Target, an SCP2 domain-containing protein from Pacificimonas flava: MAFDFTALTQTTPVRGLPNWQIRLITAFRVGTMASRVRRDASERLSILLGGDERLRPFRIFVEELGKAWPDPFTVNPPCCAQLSFDEALMLETASLALSGKQDAFHAKLTDMLPLSVRRNLWHISRRLLTDFLKAAH

Starting design, a 92-residue helical minibinder: MSEEIEKVYVSIREALKYLIFKLKELLKKRGNKDKKIAELLKKARELYQELLEFYKKVKADDDFDDEIVEEILEKFEKEAMEMLKELRKFEQ

The predicted pose of the binder on its target:
């Protein structure tokens, strides 16, 4: 490998994140790992998301995020102590979407995502996070 | 495109994403006033977009010569490495 990619993935540790972010990233990682090995993770995901009714919205979010990302989203294994660059960016922008901080959301993503893509991601993130937090409360 | 060439593309792409976000972070710490950091950030943004557009062209054209793709990616790789060296100078 021409670059030391390991230095580029040193980001925020998973320990210390708000509980809802830990649950969201764990669900994201579990779902991705299950898909790679062609296993059904619906029961485990339902527990992480707070109900079976959250499975379909979550899977739509994951699919739309993957379509939006300009490259294959780098997903770490479920037990990894650190966030990848992509994972950290997704959690930060999800937090901005939940907080209604639209200008900051766009500023974070403008270098990677076109405006139309960022607008769609903003709306989907707010819908998913609202339902996700309701299930957690 | 061969698997080896794909890996080189991915490596350069991730390096440029890292550069952009680190340079934005450094520029913010300095009140958005360091011209050298701003210029490097502009170059990193441009190179990232150029790389993405190049990859799209290669994927759309099955007849693209792997040797030509590899040669062009080596140019992107060299530019990315130089920017990483410059980033290290700002972090010292």
């Amino acid at each position: 490998m021409a670059f030391d990619f390991t230095a580029l993935t040193q980001t925020t540790p998973v320990r210390g994140l708000p509980n809802w972010q830990i649950r969201l990233i764990t669900a994201f990682r579990v779902g991705t790992m299950a898909s790679r090995v062609r296993r059904d993770a619906s029961e485990r995901l339902s527990i992480l998301l707070g109900g079976d009714e959250r499975l379909r919205p979550f899977r739509i979010f994951v699919e739309e995020l993957g379509k939006a990302w300009p490259d294959p989203f780098t997903v770490n294994p479920p037990c990894c102590a650190q966030l990848s660059f992509d994972e950290a960016l997704m959690l930060e922008t999800a937090s901005l979407a939940l907080s209604g901080k639209q200008d900051a959301f766009h500023a974070k993503l403008t270098d990677m995502l076109p405006l139309s893509v960022r607008r769609n991601l903003w709306h989907i993130s707010r819908r998913l996070l609202t339902d996700f937090l309701k299930a957690a409360h | 495109m061969s698997e080896e060439i794909e890996k080189v593309y991915v490596s350069i792409r991730e390096a440029l994403k890292y550069l952009i976000f680190k340079l934005k972070e450094l520029l913010k710490k300095r009140g958005n006033k360091d011209k050298k950091i701003a210029e490097l950030l502009k170059k990193a943004r441009e190179l990232y977009q150029e790389l993405l557009e190049f990859y799209k062209k290669v994927k759309a054209d099955d007849d693209f010569d792997d040797e030509i793709v590899e040669e062009i990616l080596e140019k992107f790789e060299k530019e990315a490495m130089e920017m990483l060296k410059e980033l290290r100078k700002f972090e010292q």

The site combines hydrophobic target side chains (Phe3, Leu8, Phe85, Met112) with acidic ones (Asp71, Asp86, Asp111). The binder's first helix runs across both kinds, its second sits by Asp111 and Met112, and its third covers Phe3. All structures and outcomes here are computed predictions of the interface, not measurements. Each mutant is compared with the incumbent, the best design so far.

A quick pass on Y18F predicts little change in binding. Tyr18, on the binder's first helix, rests against the target's Leu8. Phenylalanine keeps the ring and drops the hydroxyl, which may be dispensable, though this mutant cannot be placed reliably. The starting design stays.

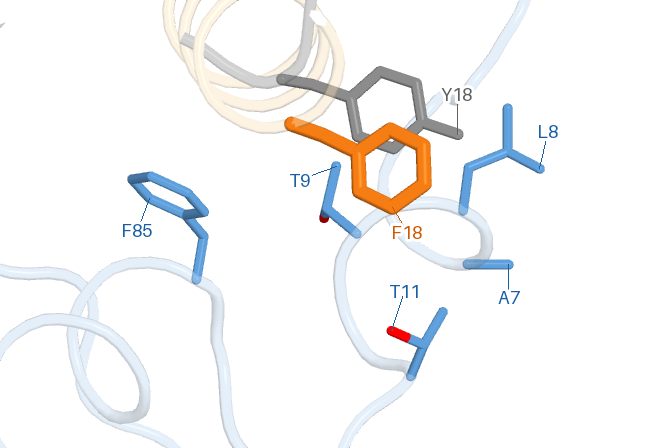
Y18F near the target's Leu8 and Thr9, with the old side chain gray, the new one orange and target residues blue. Here and below, any dashes link polar atoms that lie close in one sampled model; only those that persist from model to model count as bonds in the text.

With E14K+R45W, the binder is expected to bind worse. Lysine could relieve repulsion between the binder's Glu14 and the target's Asp71 and Asp86, but tryptophan cannot make Arg45's salt bridge to target Asp111. With the docking uncertain, neither mutation can be singled out.

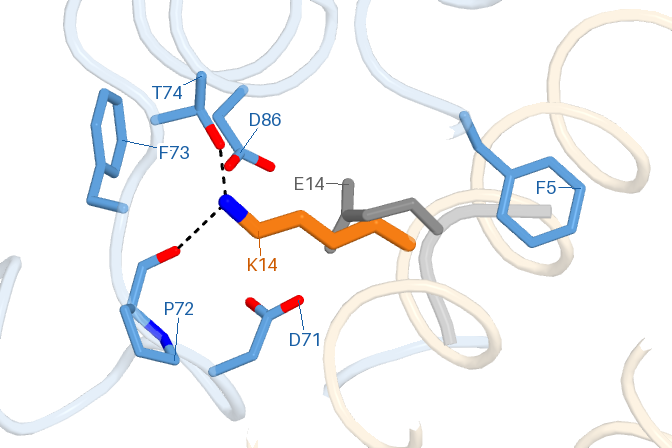
E14K near the target's Asp71, Thr74 and Asp86.

K24E+E77F is probably a worse binder, by prediction. The binder's Lys24 pairs with target Asp111 and hydrogen-bonds to the Ala107 backbone, while its Glu77 lies against target Phe3. Putting an acid beside Asp111 is a plausible cost, but no dependable model confirms it.

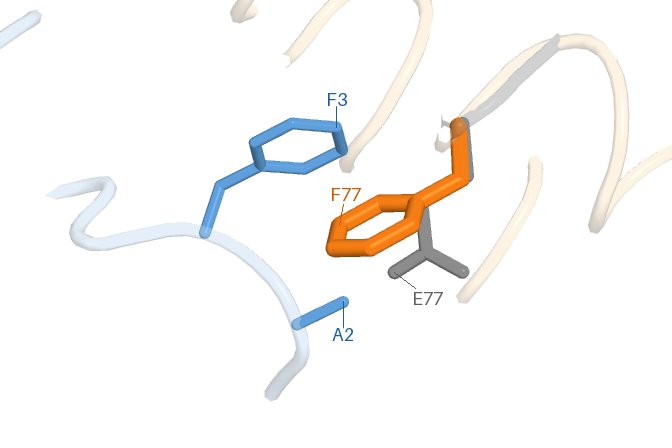
E77F, laid onto the earlier pose, beside the target's Ala2 and Phe3.

The Y18A+Y48L substitutions reduce predicted affinity. They remove the binder rings that cover target Leu8 and Met112. Smaller side chains may leave those surfaces poorly covered, although the mutant's position is unresolved.

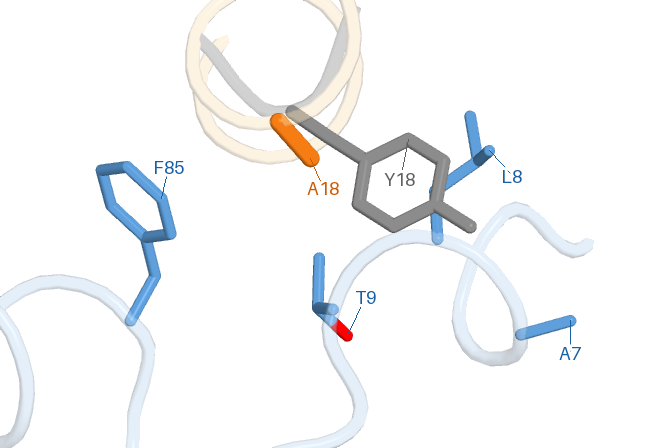
Y18A near the target's Leu8, Thr9 and Phe85.

At a glance, M81A+L84M seems binding-neutral in the model. On the binder's third helix, Ala81 gives up methionine's contact with target Phe3, while Met84 reaches Phe5 and Leu8, where leucine only grazed the target. The binder's Glu77 also gains a hydrogen bond to the Phe3 backbone. Losses and gains may cancel, and neither mutation is kept.

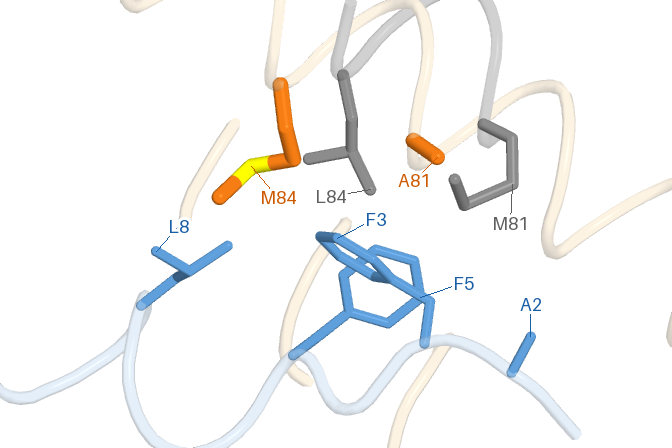
M81A+L84M beside the target's Phe3, Phe5 and Leu8.

The R45K variant is predicted to bind about the same. Lysine, like arginine, lies against the target's Asp111 and forms a salt bridge, so either positive side chain appears to serve. The incumbent stands.

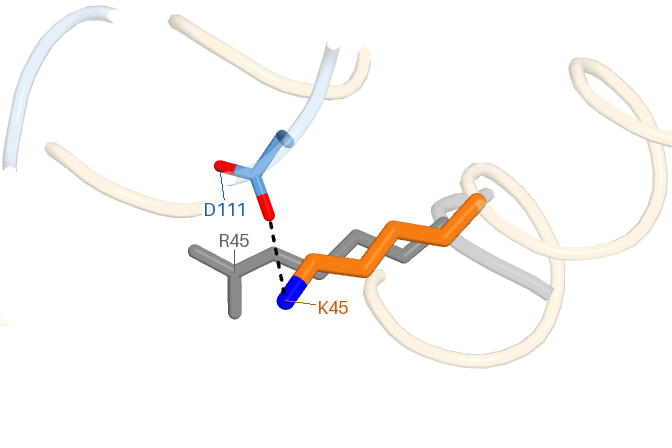
R45K beside the target's Asp111.

Y9F is a far better binder in the prediction and becomes the incumbent. Neither ring at this first-helix position holds a steady target contact, so the effect looks indirect. The binder's Glu14 gains a hydrogen bond to target Gln10 and is no longer close to Asp71. Binder Val8 and Arg13 meet target Met1 and Pro72, respectively, while Tyr48 leaves Met112. Losing the hydroxyl may shift how the binder sits, but the contacts do not show how.

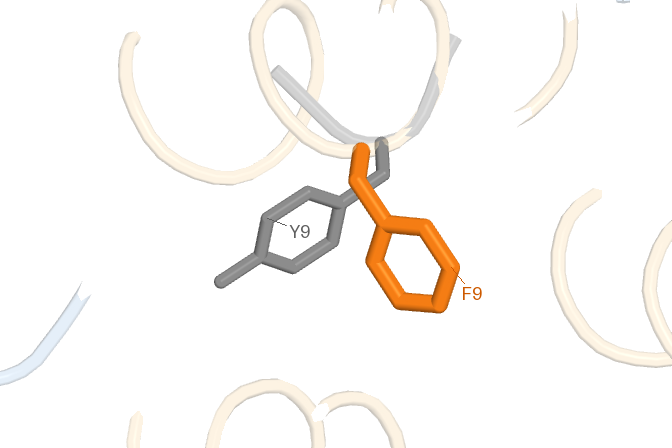
Y9F, with the old binder laid onto the new pose and no target residue close enough to draw.

The E74L+E77I substitutions are neutral for predicted affinity and are not kept. The binder's position 74 hardly engages the target either way, and Ile77 trades glutamate's contacts with target Met1 and Phe5 for Phe3. Some packing appears elsewhere, but binder Ser11 and Glu14 lose hydrogen bonds, perhaps offsetting it.

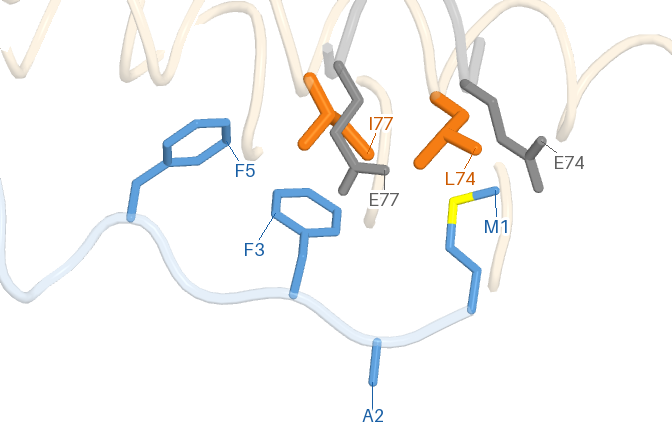
E74L+E77I near the target's Met1, Phe3 and Phe5.

A first look at A15G+L52V suggests it helps predicted binding, and both mutations are carried forward. Each shrinks a binder side chain, loosening contact with target Phe5 at position 15 and Asp71 at position 52. Meanwhile the binder's Glu14 leaves target Thr74, settles against Thr9 and Gln10, and hydrogen-bonds to Thr9. Reduced bulk may permit this seating, though the two contributions cannot be separated.

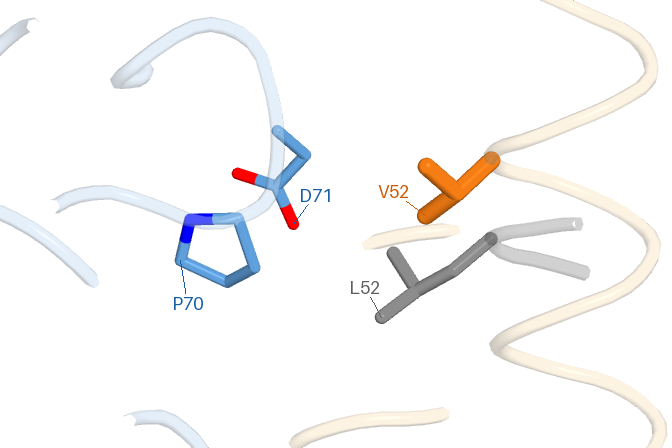
L52V beside the target's Pro70 and Asp71.

With E77A, the design is expected to bind far worse. In the incumbent, the binder's Glu77 now lies against target Ala2 and hydrogen-bonds to the Phe3 backbone. Alanine touches Phe3 but loses both interactions, and binder Glu14 slips from target Gln10. Since isoleucine was tolerated in an earlier background and pairing, lost reach may matter as well as the lost bond.

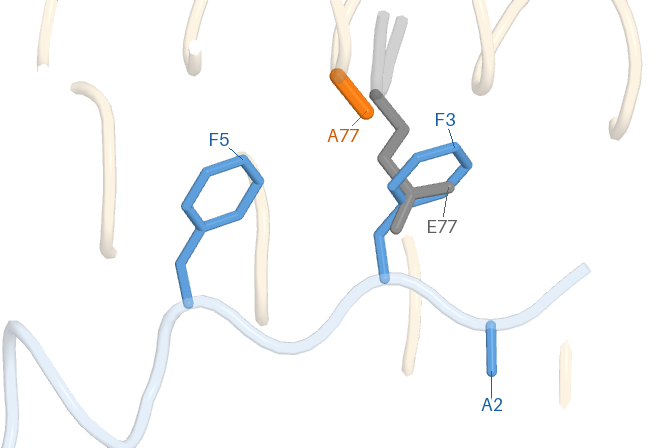
E77A beside the target's Ala2, Phe3 and Phe5.

F21Y+E77Q is probably a worse binder, going by the model. The binder's Phe21 sits among target Phe85, Leu89 and Met112. Tyrosine gains a hydrogen bond to the Lys108 backbone but loses Met112. Binder Gln77 merely brushes the target's N-terminus and lacks glutamate's backbone bond. Either loss could be responsible.

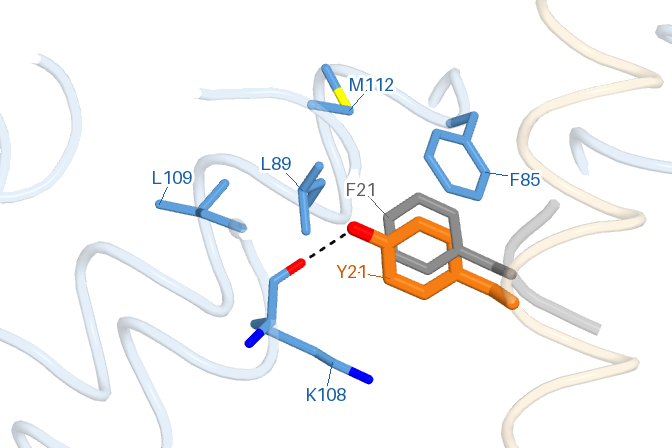
F21Y among the target's Phe85, Leu89, Lys108 and Met112.

The R13E+Y48R substitutions sharply reduce predicted affinity. The binder's Arg13 lies on target Asp71 and hydrogen-bonds to Thr74 and the Pro72 backbone, while its Tyr48 hydrogen-bonds to Asp71. Both partners of that aspartate change, and one becomes a like charge. Repulsion is plausible, but the mutant has no trustworthy placement.

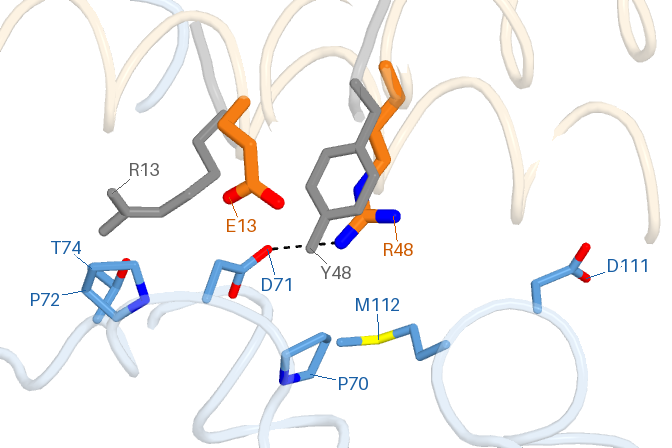
R13E+Y48R near the target's Asp71, Pro72 and Thr74.

A quick pass on R45K+M81L predicts improved binding, making it the incumbent. Binder Lys45 keeps the salt bridge to target Asp111 and adds packing there. Leu81 covers the same target rings as methionine, Phe3 and Phe5, and its branched shape may fit better. R45K alone was neutral earlier, but on a different background, so the credit stays with the pair.

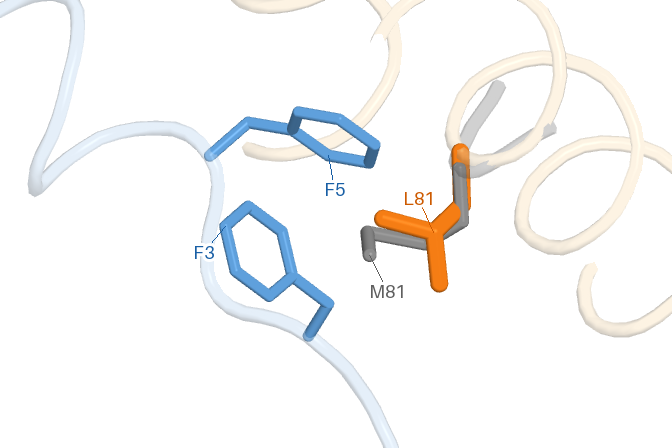
M81L against the target's Phe3 and Phe5.

The V10Q+R13G variant is expected to bind about the same and is not adopted. Glycine removes the binder's Arg13 salt bridge and hydrogen bonds with the target's Asp71 loop. However, binder Gln10 bonds to the target's Phe73 backbone and, along with binder Glu6 and Phe9, meets Pro72. These new contacts may compensate for the arginine.

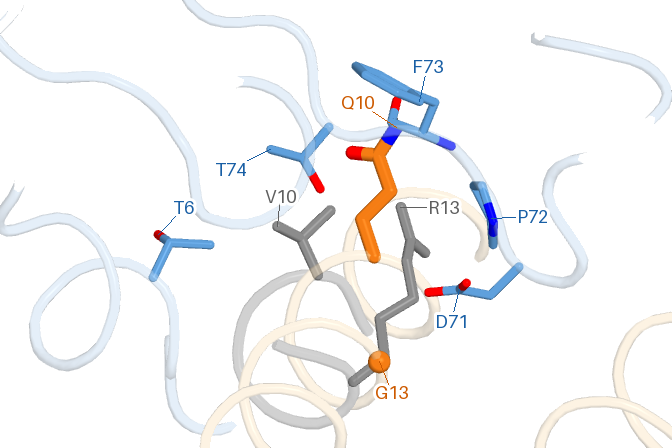
V10Q+R13G beside the target's Asp71, Pro72, Phe73 and Thr74.

E14Q+L84F comes out as a far worse binder in the model. The binder's Glu14 hydrogen-bonds to target Thr9, Gln10 and the Phe85 backbone, whereas glutamine turns to Thr74 and Asp86. Binder Phe84 keeps target Leu8 and adds Phe5. The lost glutamate network is a likely cost, though the larger ring may also disturb the fit.

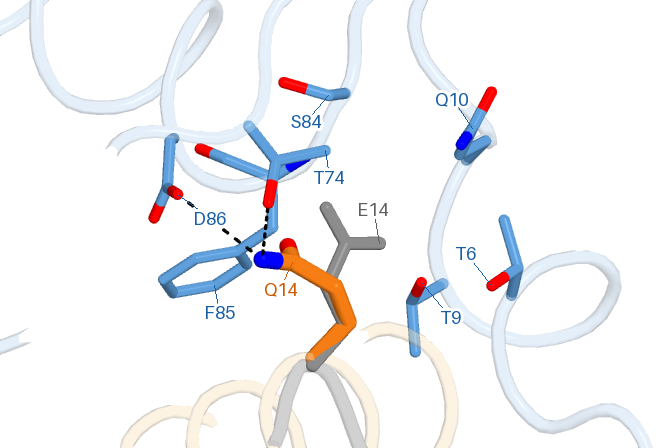
E14Q among the target's Thr9, Gln10, Thr74, Phe85 and Asp86.

The V10Q+E77A substitutions greatly reduce predicted affinity. Binder Gln10 now rests on target Thr74, while Ala77 again loses Ala2 and the Phe3 backbone bond. The binder's Ser11, Arg13 and Glu14 also lose hydrogen bonds, although Glu14 finds another at Thr74. The earlier result for E77A alone makes it the likelier cause.

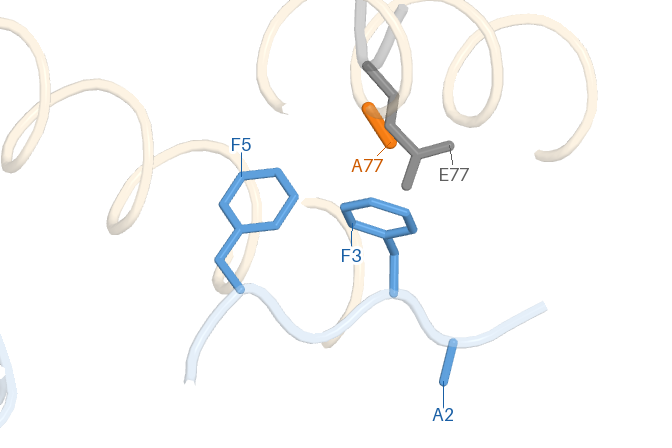
E77A beside the target's Ala2, Phe3 and Phe5.

At a glance, E14W+Y18V seems to hurt predicted binding badly. Tryptophan puts a bulky ring in place of the binder's hydrogen-bonding Glu14, and valine removes the ring that lies on target Thr9. Both could unsettle this patch, but the docking is too uncertain to say.

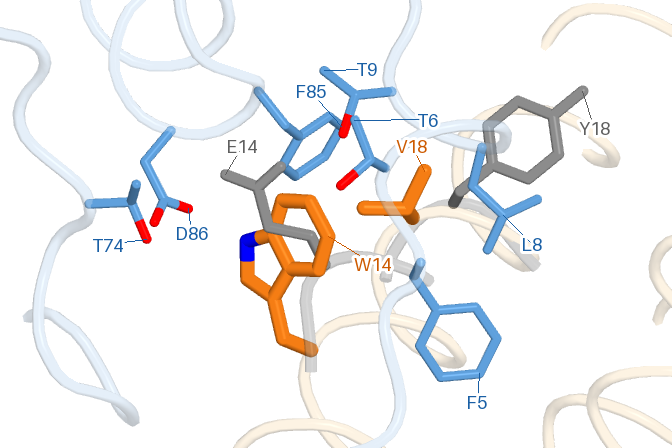
E14W+Y18V near the target's Thr9, Phe85 and Asp86.

With F21I+A80L, the design is predicted to bind far worse. Binder Ile21 keeps only target Phe85, losing Leu89, Lys108 and Met112, while Leu80 contacts Phe5 as alanine did. Nearby, binder Ile20 and Lys45 lose packing on target Asp111, and Lys24 loses its bond to Ala107. An underfilled pocket would explain this, though added bulk at position 80 may contribute.

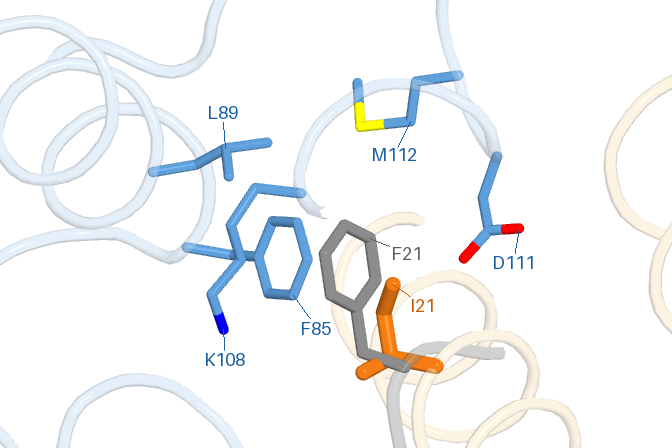
F21I among the target's Phe85, Leu89, Lys108 and Met112.

The overall best design carries Y9F+A15G+R45K+L52V+M81L and is predicted to bind far better than the start, with a confidently modelled interface.

Final design: MSEEIEKVFVSIREGLKYLIFKLKELLKKRGNKDKKIAELLKKAKELYQELVEFYKKVKADDDFDDEIVEEILEKFEKEALEMLKELRKFEQ

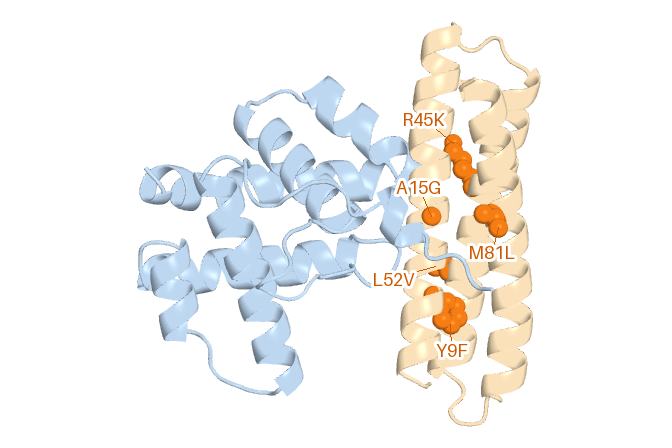
The final complex, with the target pale blue, the binder pale orange and side chains that differ from the start as orange spheres.

For this target, the predictions favor a phenylalanine at binder position 21 to fill the pocket by target Phe85, Leu89 and Met112, and an aromatic ring at 18. They favor glutamate at binder 14 and 77, accepting hydrogen bonds from the target's Thr9, Gln10 and Phe85 region and its Phe3 backbone, respectively. The target's acids are met by positive binder residues: Lys17 at Asp71 and Asp86, and Lys24 and Lys45 at Asp111. Binder Arg13 and Tyr48 hold the Asp71 loop, although Arg13 appears replaceable when neighbors take over.

Binder Ala80, Leu81 and Leu84 supply aliphatic cover for target Phe3, Phe5 and Leu8. Away from the main contacts, the models prefer phenylalanine at binder 9 and the smaller pair Gly15 and Val52. The clearest thing to avoid is alanine at 77. On the weaker evidence of paired mutations, the predictions also disfavor acids at 13 or 24, replacing Glu14 or Phe21, and shrinking the ring at 18.